The target is the anti-sigma F factor antagonist: MKIEFQKKSSALIVKIQGEIDHHCAAIIREKIEKEYQKSDTKNLVFDFEFVTFMDSSGIGMVIGRYKNVLAYGGKTAVVNANEKVSKIFQMAGMQKIIPQYQSVAEALQQMGGVKNAV

The starting binder is an antibody Fv with a heavy chain (HC) and a light chain (LC): VH: QVQLQQSGAELVKPGASVKISCKASGYDFKFDLMNWVKQRPGKGLEWIGQILPLLGIINYNGKFKGKATLTADKSSSTAYMQFSSLTSEDSAVYFCARKDYDGYFAMDYWGQGTTLTVSS VL: DIQMTQTTSSLSASLGDRVSISCRASQDIGNELNWYQQKPDGTVKLLIHYASTLQSGVPSRFSGSGFGTDYSLTITNLEQEDIATYFCQQNFQLPLTFGAGTKLEIK

This is the structural model for those sequences.
């Protein structure tokens, strides 16, 4: 399991590689919380392009991050999920609170509703 | 401190309906799954279903689909389970239990239980 | 549905003993297994989640182990307050299912 962070358009992009099981979910949660506070971003995007497996702990981790982000007025999205991972979110009804998009760019556009200081 | 307070014991006749409540406090009710579990004496535990109060999304155990109806009222932080067409097989203790999504995904807090007796 | 089997329905042990309670799933559940304690008054408490992770506030004399289909709950240095029925529960797929329970008595 590998995790990478990128800041883009006031969103923290979290790219995860491998399987998200109970052990990995706990580690990922801690790393996201630290990076989210440090990065001063509002929104959170999970990039699941290379996520091969997710169990209930992984779902719980994603929802827990959504709850924290919402408390700061931010939005959460998932991108690039494979069919199996996408179905897990559908069965839990999560797509209604954590929308899924086909790319990071699409997610940023949909979340960004830009409020420029102009 | 998370607390789940269930409504009191019910004594009902066969064919009746009953509605059991579970009032939550100490957490943000709408974000966590509320589960319902049946316990008959000496029979162990059966999962009835779960509801996500935020959107009213429900998963039922197929054994209880059409028998039990789950609802939630976000404004009062109260979950409900309604039974219809009661029989003696519905006599049991019923628990509500919170399933925390924050990485545990287990029923970490349980209500005190509600005894339902269906007299024949 | 995933069937959860606790073959031992009751155990009798002495204060200070070590006991183990077994639980078997009808298929691999990927450590998605929880343990609950039900006291004689009917109150239910989560002890262990994800096979081996101790819930906050639970004494360290409780531990969980296992993988795949075979799991166990171990209680060391048995105390009077441990008189209860212990249930395993799989969280791998819906419907969620429980073992039949193991009643622990102290003699």
């Amino acid at each position: 399991m590998k995790i990478e962070f990128q800041k883009k358009s006031s969103a923290l992009i979290v790219k995860i590689q491998g399987e998200i099981d109970h052990h990995c979910a706990a580690i990922i949660r801690e790393k996201i919380e630290k990076e989210y506070q440090k990065s001063d971003t509002k929104n959170l995007v999970f990039d699941f392009e290379f996520v091969t497996f997710m169990d209930s702990s992984g779902i719980g981790m994603v929802i827990g991050r959504y709850k924290n982000v919402l408390a700061y007025g931010g939005k959460t999205a998932v991108v690039n999920a494979n069919e199996k991972v996408s179905k897990i979110f559908q069965m839990a009804g999560m797509q209604k609170i954590i929308p899924q998009y086909q790319s990071v760019a699409e997610a940023l556009q949909q979340m960004g509703g830009v409020k420029n200081a102009v | 401190q998370v607390q789940l307070q269930q409504s009191g014991a019910e004594l009902v006749k066969p064919g009746a309906s009953v509605k059991i409540s579970c009032k939550a406090s100490g957490y943000d009710f709408k974000f966590d799954l509320m589960n319902w579990v049946k316990q008959r004496p000496g029979k162990g535990l059966e999962w009835i279903g779960q509801i996500l109060p935020l959107l009213g999304i429900i998963n039922y155990n197929g054994k209880f689909k059409g028998k039990a109806t789950l609802t939630a009222d976000k404004s009062s932080s109260t979950a409900y389970m309604q039974f219809s067409s009661l029989t003696s097989e519905d006599s049991a203790v019923y628990f509500c239990a919170r399933k925390d999504y924050d990485g545990y995904f287990a029923m970490d807090y349980w209500g005190q239980g509600t005894t339902l007796t269906v007299s024949s | 549905d995933i069937q959860m089997t606790q073959t031992t329905s009751s155990l009798s042990a002495s204060l200070g003993d070590r006991v183990s309670i077994s639980c078997r799933a009808s298929q691999d559940i990927g450590n998605e297994l929880n343990w609950y304690q039900q006291k004689p008054d009917g109150t239910v408490k989560l002890l262990i989640h994800y096979a081996s992770t101790l819930q906050s506030g639970v004494p360290s004399r409780f531990s969980g182990s296992g993988f795949g289909t075979d799991y166990s709950l171990t209680i060391t240095n048995l105390e009077q307050e441990d008189i209860a029925t212990y249930f395993c529960q799989q969280n791998f797929q819906l419907p969620l299912t429980f073992g039949a329970g193991t009643k622990l008595e102290i003699k």

The site is mostly helical. It offers a polar patch at His22, Asp55 and Ser56, small and nonpolar residues from Ile59 to Gly64, basic side chains at Arg29 and Arg65, and a stretch from Met91 to Ile97. Binder residues carry HC or LC and target residues do not; numbering is sequential along each chain. All structures and outcomes are computed, and no binding has been measured.

Design 1 puts glutamine in place of HC Phe105, which rests against Ser56, and leucine in place of LC Glu32, which hydrogen-bonds to Ser56 but lies near the like-charged Asp55. Predicted affinity is lower than that of the parent sequence, the best design so far. No reliable pose emerges to explain why, and both mutations are dropped.

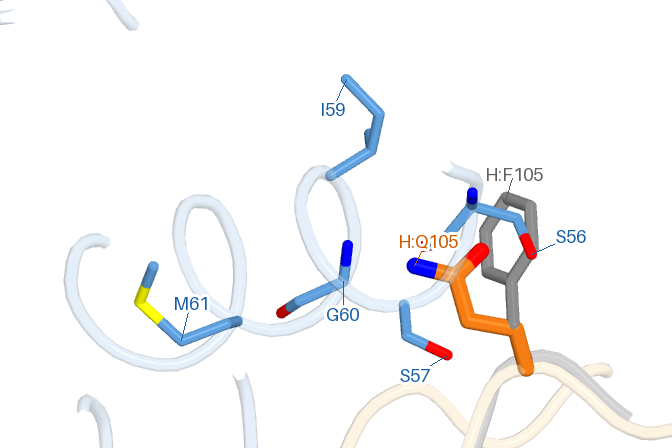
Glutamine (orange) in place of HC Phe105 (gray), overlaid on the parent pose beside target Ser56, Ser57 and Gly60 (blue). Throughout, dashed lines are the polar contacts of just the one model drawn; some don't hold up in repeat predictions, and the text doesn't count them.

Design 2 has asparagine in place of HC Ile57, isoleucine in place of HC Lys99 and glutamine in place of HC Phe105. The old residues touch Gly93, nothing consistently, and Ser56, respectively. The predicted outcome is a large gain of affinity. The pose shifts: HC Gln105 hydrogen-bonds to Ser56, HC Asn57 grazes Ala92, HC Leu55 reaches Gly93 and HC Tyr101 reaches Ile59. An amide plausibly suits the serine hydroxyl better than a phenyl ring does, although no single mutation can be credited. All three enter the parent sequence.

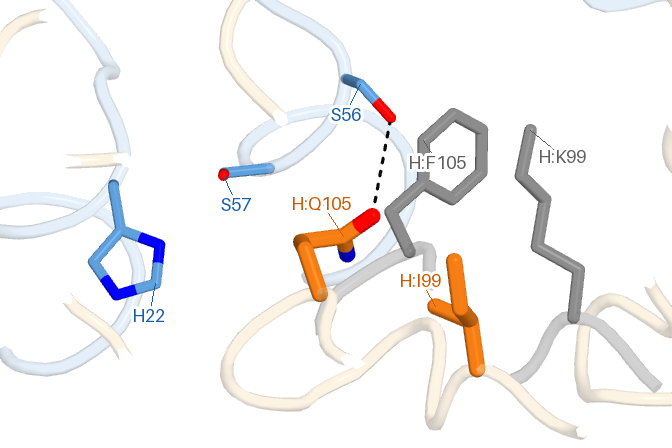
Glutamine in place of HC Phe105 and isoleucine in place of HC Lys99, with His22, Ser56 and Ser57.

Design 3 puts methionine in place of HC Leu54, which brushes Ile63 and Ile97, and proline in place of HC Leu55, which lies against Gly93, Met94, Lys96 and Ile97. In the model, the pair renders the binder far less sticky, with no dependable pose. Proline may distort this loop, CDR-H2, but its effect is not isolated.

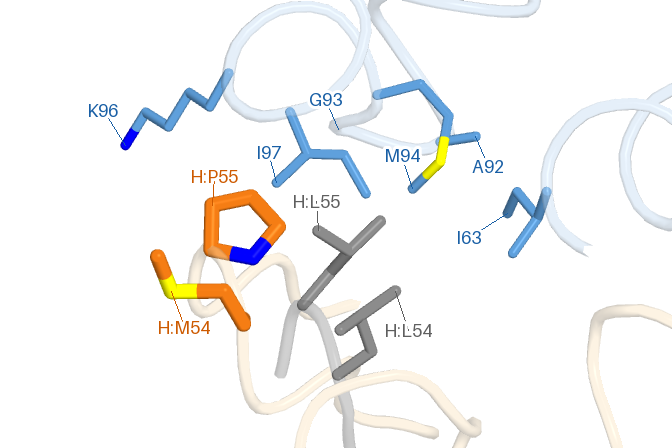
Methionine and proline in place of HC Leu54 and HC Leu55, near Ile63, Lys96 and Ile97.

Design 4 carries glycine in place of HC Gln105, the hydrogen-bond partner of Ser56, and tyrosine in place of LC Glu32, now against His22 and near Asp55. Computed affinity is far below the parent's, and the binding geometry is uncertain. Glycine cannot supply the side-chain bond, and tyrosine may crowd His22.

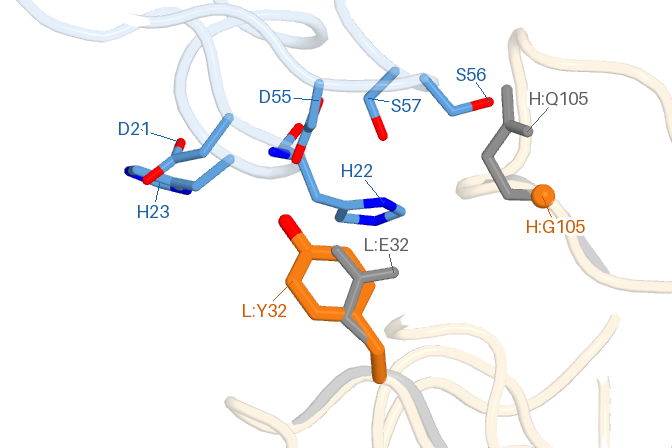
Glycine in place of HC Gln105 and tyrosine in place of LC Glu32, overlaid on the parent pose near His22, Asp55 and Ser56.

Design 5 alters CDR-H3, with threonine in place of HC Tyr101 and histidine in place of HC Asp102. The tyrosine covers Ile59, Gly60 and Ile63; the aspartate touches Gly64, sits near Glu33 and forms a salt bridge with Arg65. A large loss of affinity is predicted, without a trustworthy pose. Giving up both a broad ring and a negative charge is the likely cost.

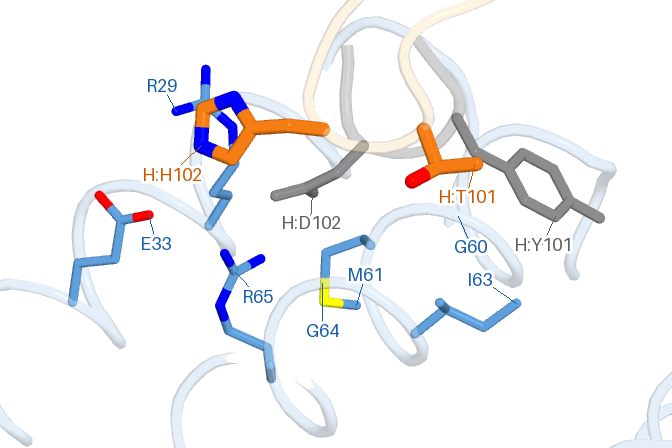
Threonine and histidine in place of HC Tyr101 and HC Asp102, overlaid on the parent pose near Arg29, Ile63 and Arg65.

Design 6 puts leucine in place of HC Phe31, which leans on Tyr66 and Lys67, and isoleucine in place of HC Leu54, in light contact with Ile63 and Ile97. The modelled binder becomes much less sticky and cannot be placed reliably. Both mutations preserve hydrophobicity, so shape probably matters at one or both positions.

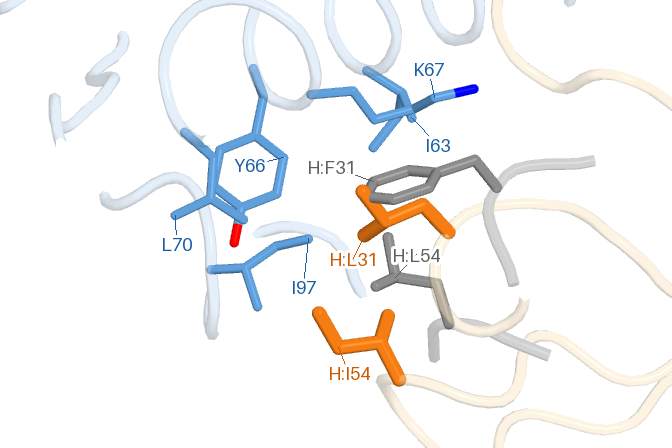
Leucine in place of HC Phe31 and isoleucine in place of HC Leu54, with Tyr66, Lys67 and Ile97.

Design 7 combines alanine in place of HC Leu55, glutamate in place of HC Asp102 and serine in place of LC Tyr50. The old residues meet the Gly93 to Ile97 stretch, Gly64 and Arg65, and His22, respectively. Expected affinity is far lower than the parent's. No clear pose results, though shrinking two side chains presumably sacrifices packing.

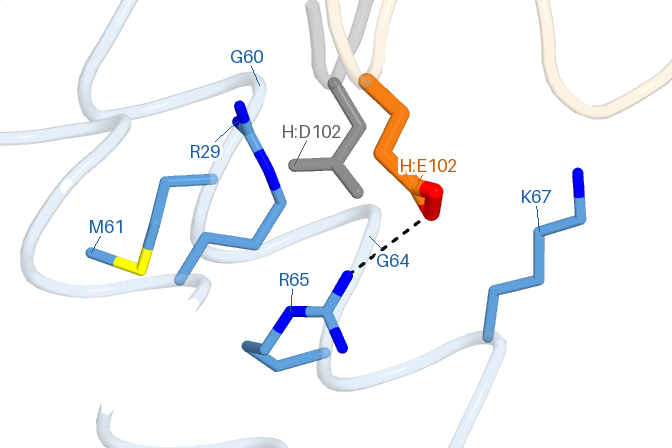
Glutamate in place of HC Asp102, with Arg29, Gly64 and Arg65.

Design 8 has glutamate in place of HC Asp102, the partner of Arg65, and phenylalanine in place of HC Gln105, the partner of Ser56. The prediction is a large loss of affinity, with the pose unresolved. Charge is conserved, so glutamate's extra length or the missing amide may be responsible.

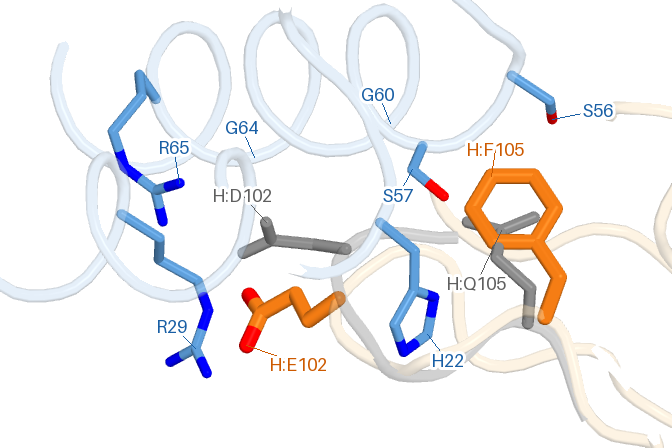
Glutamate in place of HC Asp102 and phenylalanine in place of HC Gln105, overlaid on the parent pose near Ser56 and Arg65.

Design 9 puts asparagine in place of HC Tyr104 and leucine in place of LC Glu32. Both old residues contact His22, and the glutamate lies near Asp55. The mutations render the binder stickier in the model. LC Leu32 keeps the His22 contact, while HC Asn104 only skims that residue. HC Asn57 gains a hydrogen bond to the Ala92 backbone, HC Asp102 settles against Gly60, and HC Gln105 against Ser56. Closer seating, perhaps helped by reduced charge repulsion, may explain the gain. Both mutations join the parent sequence, which now includes the pair rejected in design 1, a sign that context matters.

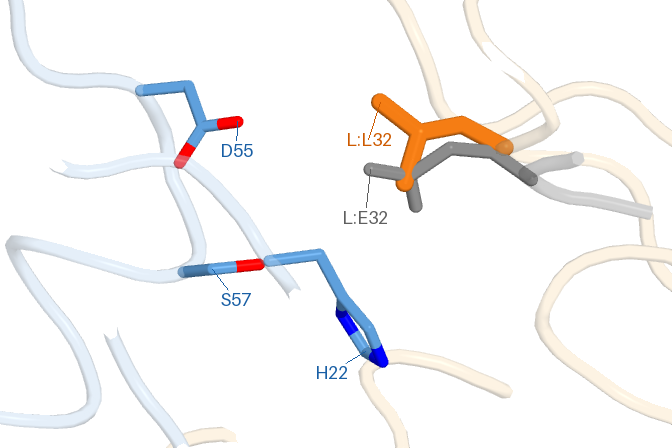
Leucine in place of LC Glu32, with His22, Asp55 and Ser57.

Design 10 carries methionine in place of HC Asn104, which skims His22, and tryptophan in place of LC Tyr50, which rests on it. Predicted affinity is far lower than the parent's. Two bulkier side chains may overfill the space around His22, but there is no firm pose to confirm this.

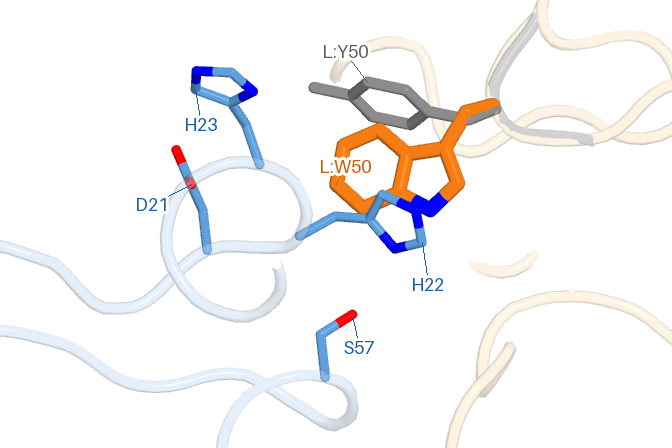
Tryptophan in place of LC Tyr50, overlaid on the parent pose near Asp21, His22 and His23.

Design 11 puts threonine in place of HC Leu55, which contacts Gly93, Met94, Lys96 and Ile97, and lysine in place of LC Phe92, which has no lasting target contact. The predicted outcome is a gain of affinity. HC Thr55 stays against Ile97 and hydrogen-bonds through its backbone to Lys96, while HC Asn57 bonds to the Met91 backbone and presses on Ala92. LC Lys92 finds no steady partner. The smaller threonine may let CDR-H2 fit more closely, though an indirect effect of lysine is possible. Both are carried forward.

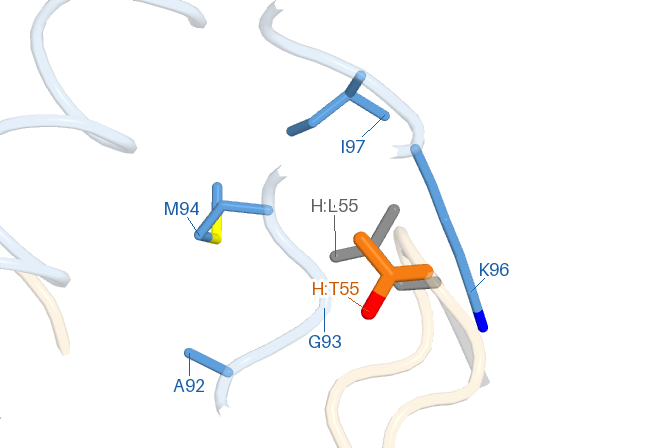
Threonine in place of HC Leu55, with Gly93, Lys96 and Ile97.

Design 12 has phenylalanine in place of HC Leu54, which touches Ile97, and glycine in place of HC Gln105, which nestles among His22, Ser56 and Ser57 and bonds to Ser56. The modelled binder is far less sticky and lacks a settled pose. As in design 4, removing the glutamine side chain is a likely cause, and the larger ring may contribute.

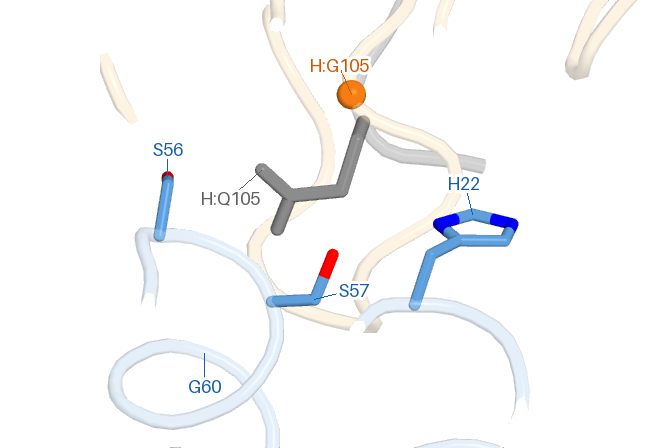
Glycine in place of HC Gln105, overlaid on the parent pose near His22, Ser56 and Ser57.

Design 13 puts methionine in place of HC Thr55, beside Lys96 and Ile97, and tyrosine in place of HC Asp102, which now forms salt bridges with Arg29 and Arg65 and lies over Gly60 and Gly64. Computed affinity falls far below the parent's, and the pose is doubtful. A bulky neutral ring probably fits poorly where a small anion pairs with the arginines.

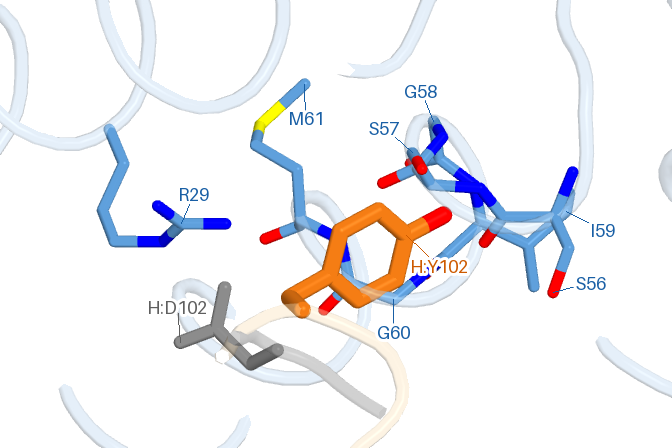
Tyrosine in place of HC Asp102, overlaid on the parent pose near Arg29, Gly60 and Met61.

Design 14 carries asparagine in place of HC Asp102, the partner of both arginines, and arginine in place of HC Asn104, which grazes His22. A large loss of affinity is predicted. HC Asn102 retains only the Gly64 contact, HC Arg104 still just grazes His22, and HC Gln105 loses its packing against Ser56. Asparagine nearly matches aspartate in size, so the lost salt bridges are the likely reason, although the added arginine may also hurt.

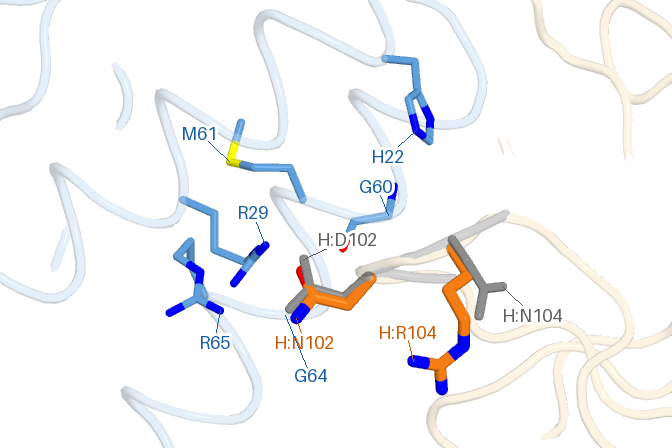
Asparagine in place of HC Asp102 and arginine in place of HC Asn104, with His22, Arg29 and Arg65.

Design 15 puts asparagine in place of HC Thr55, which meets Lys96 and Ile97, and glutamate in place of LC Leu32, which touches His22. The modelled binder is about as sticky as before. HC Asn55 hydrogen-bonds to the backbones of Ala92 and Gly93, and LC Glu32 touches and bonds to His22 while again lying near Asp55. The new bonds may offset the repulsion and lost contacts. The parent sequence is retained.

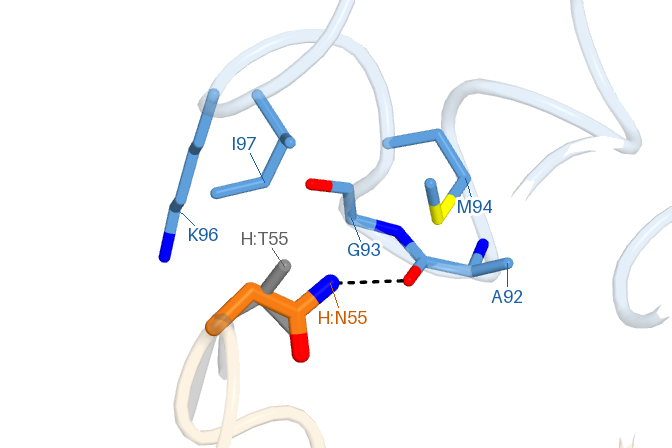
Asparagine in place of HC Thr55, with Ala92, Gly93 and Lys96.

Design 16 combines valine in place of HC Tyr101, tyrosine in place of HC Asp102 and threonine in place of LC Tyr50. The old residues engage the helix from Ser56 to Ile63, both arginines, and His22, respectively. Predicted affinity is far lower than the parent's, with no credible pose. Losing both aromatic contacts and the charge probably removes too much of the interface.

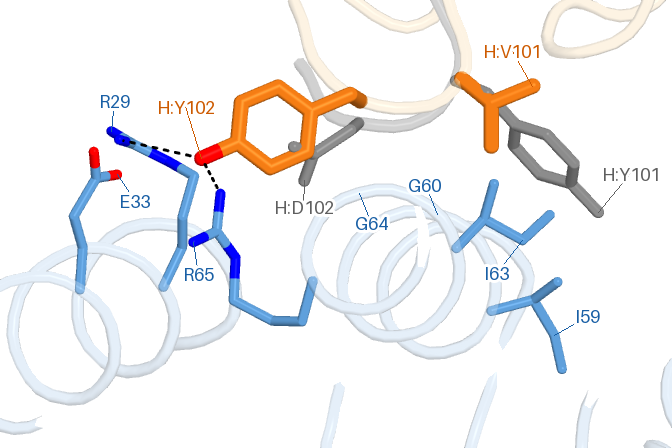
Valine and tyrosine in place of HC Tyr101 and HC Asp102, with Arg29, Ile59, Ile63 and Arg65.

The best overall is design 11, predicted to bind far better than the starting antibody: VH: QVQLQQSGAELVKPGASVKISCKASGYDFKFDLMNWVKQRPGKGLEWIGQILPLTGNINYNGKFKGKATLTADKSSSTAYMQFSSLTSEDSAVYFCARIDYDGNQAMDYWGQGTTLTVSS VL: DIQMTQTTSSLSASLGDRVSISCRASQDIGNLLNWYQQKPDGTVKLLIHYASTLQSGVPSRFSGSGFGTDYSLTITNLEQEDIATYFCQQNKQLPLTFGAGTKLEIK

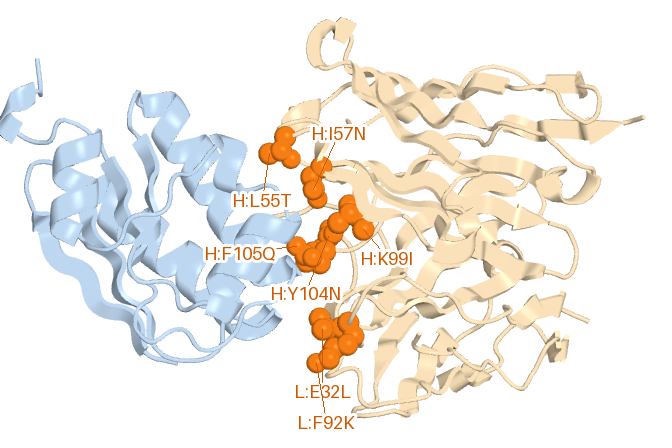
The final complex, with the target pale blue, the binder pale orange and the side chains that differ from the start as orange spheres.

The predictions favor an interface centered on CDR-H3: an aromatic ring at HC 101 over Ile59, Gly60 and Ile63, a short acid at HC 102 pairing with Arg29 and Arg65, and glutamine at HC 105 bonding to Ser56. Around this core they favor HC Phe31 against Tyr66 and Lys67, HC Leu54 against Ile97, and compact polar residues at HC 55 and HC 57 that hydrogen-bond along the Met91 to Lys96 stretch. LC Tyr50 and LC Leu32 cover His22, although glutamate at LC 32 is tolerated alongside HC Asn55.

The predictions disfavor neutralizing or lengthening HC Asp102, removing the HC Gln105 amide, trading contacting aromatic rings for smaller side chains, reshaping HC Leu54, and adding bulk around His22. Every design changes several residues at once, so each single-position preference remains an inference.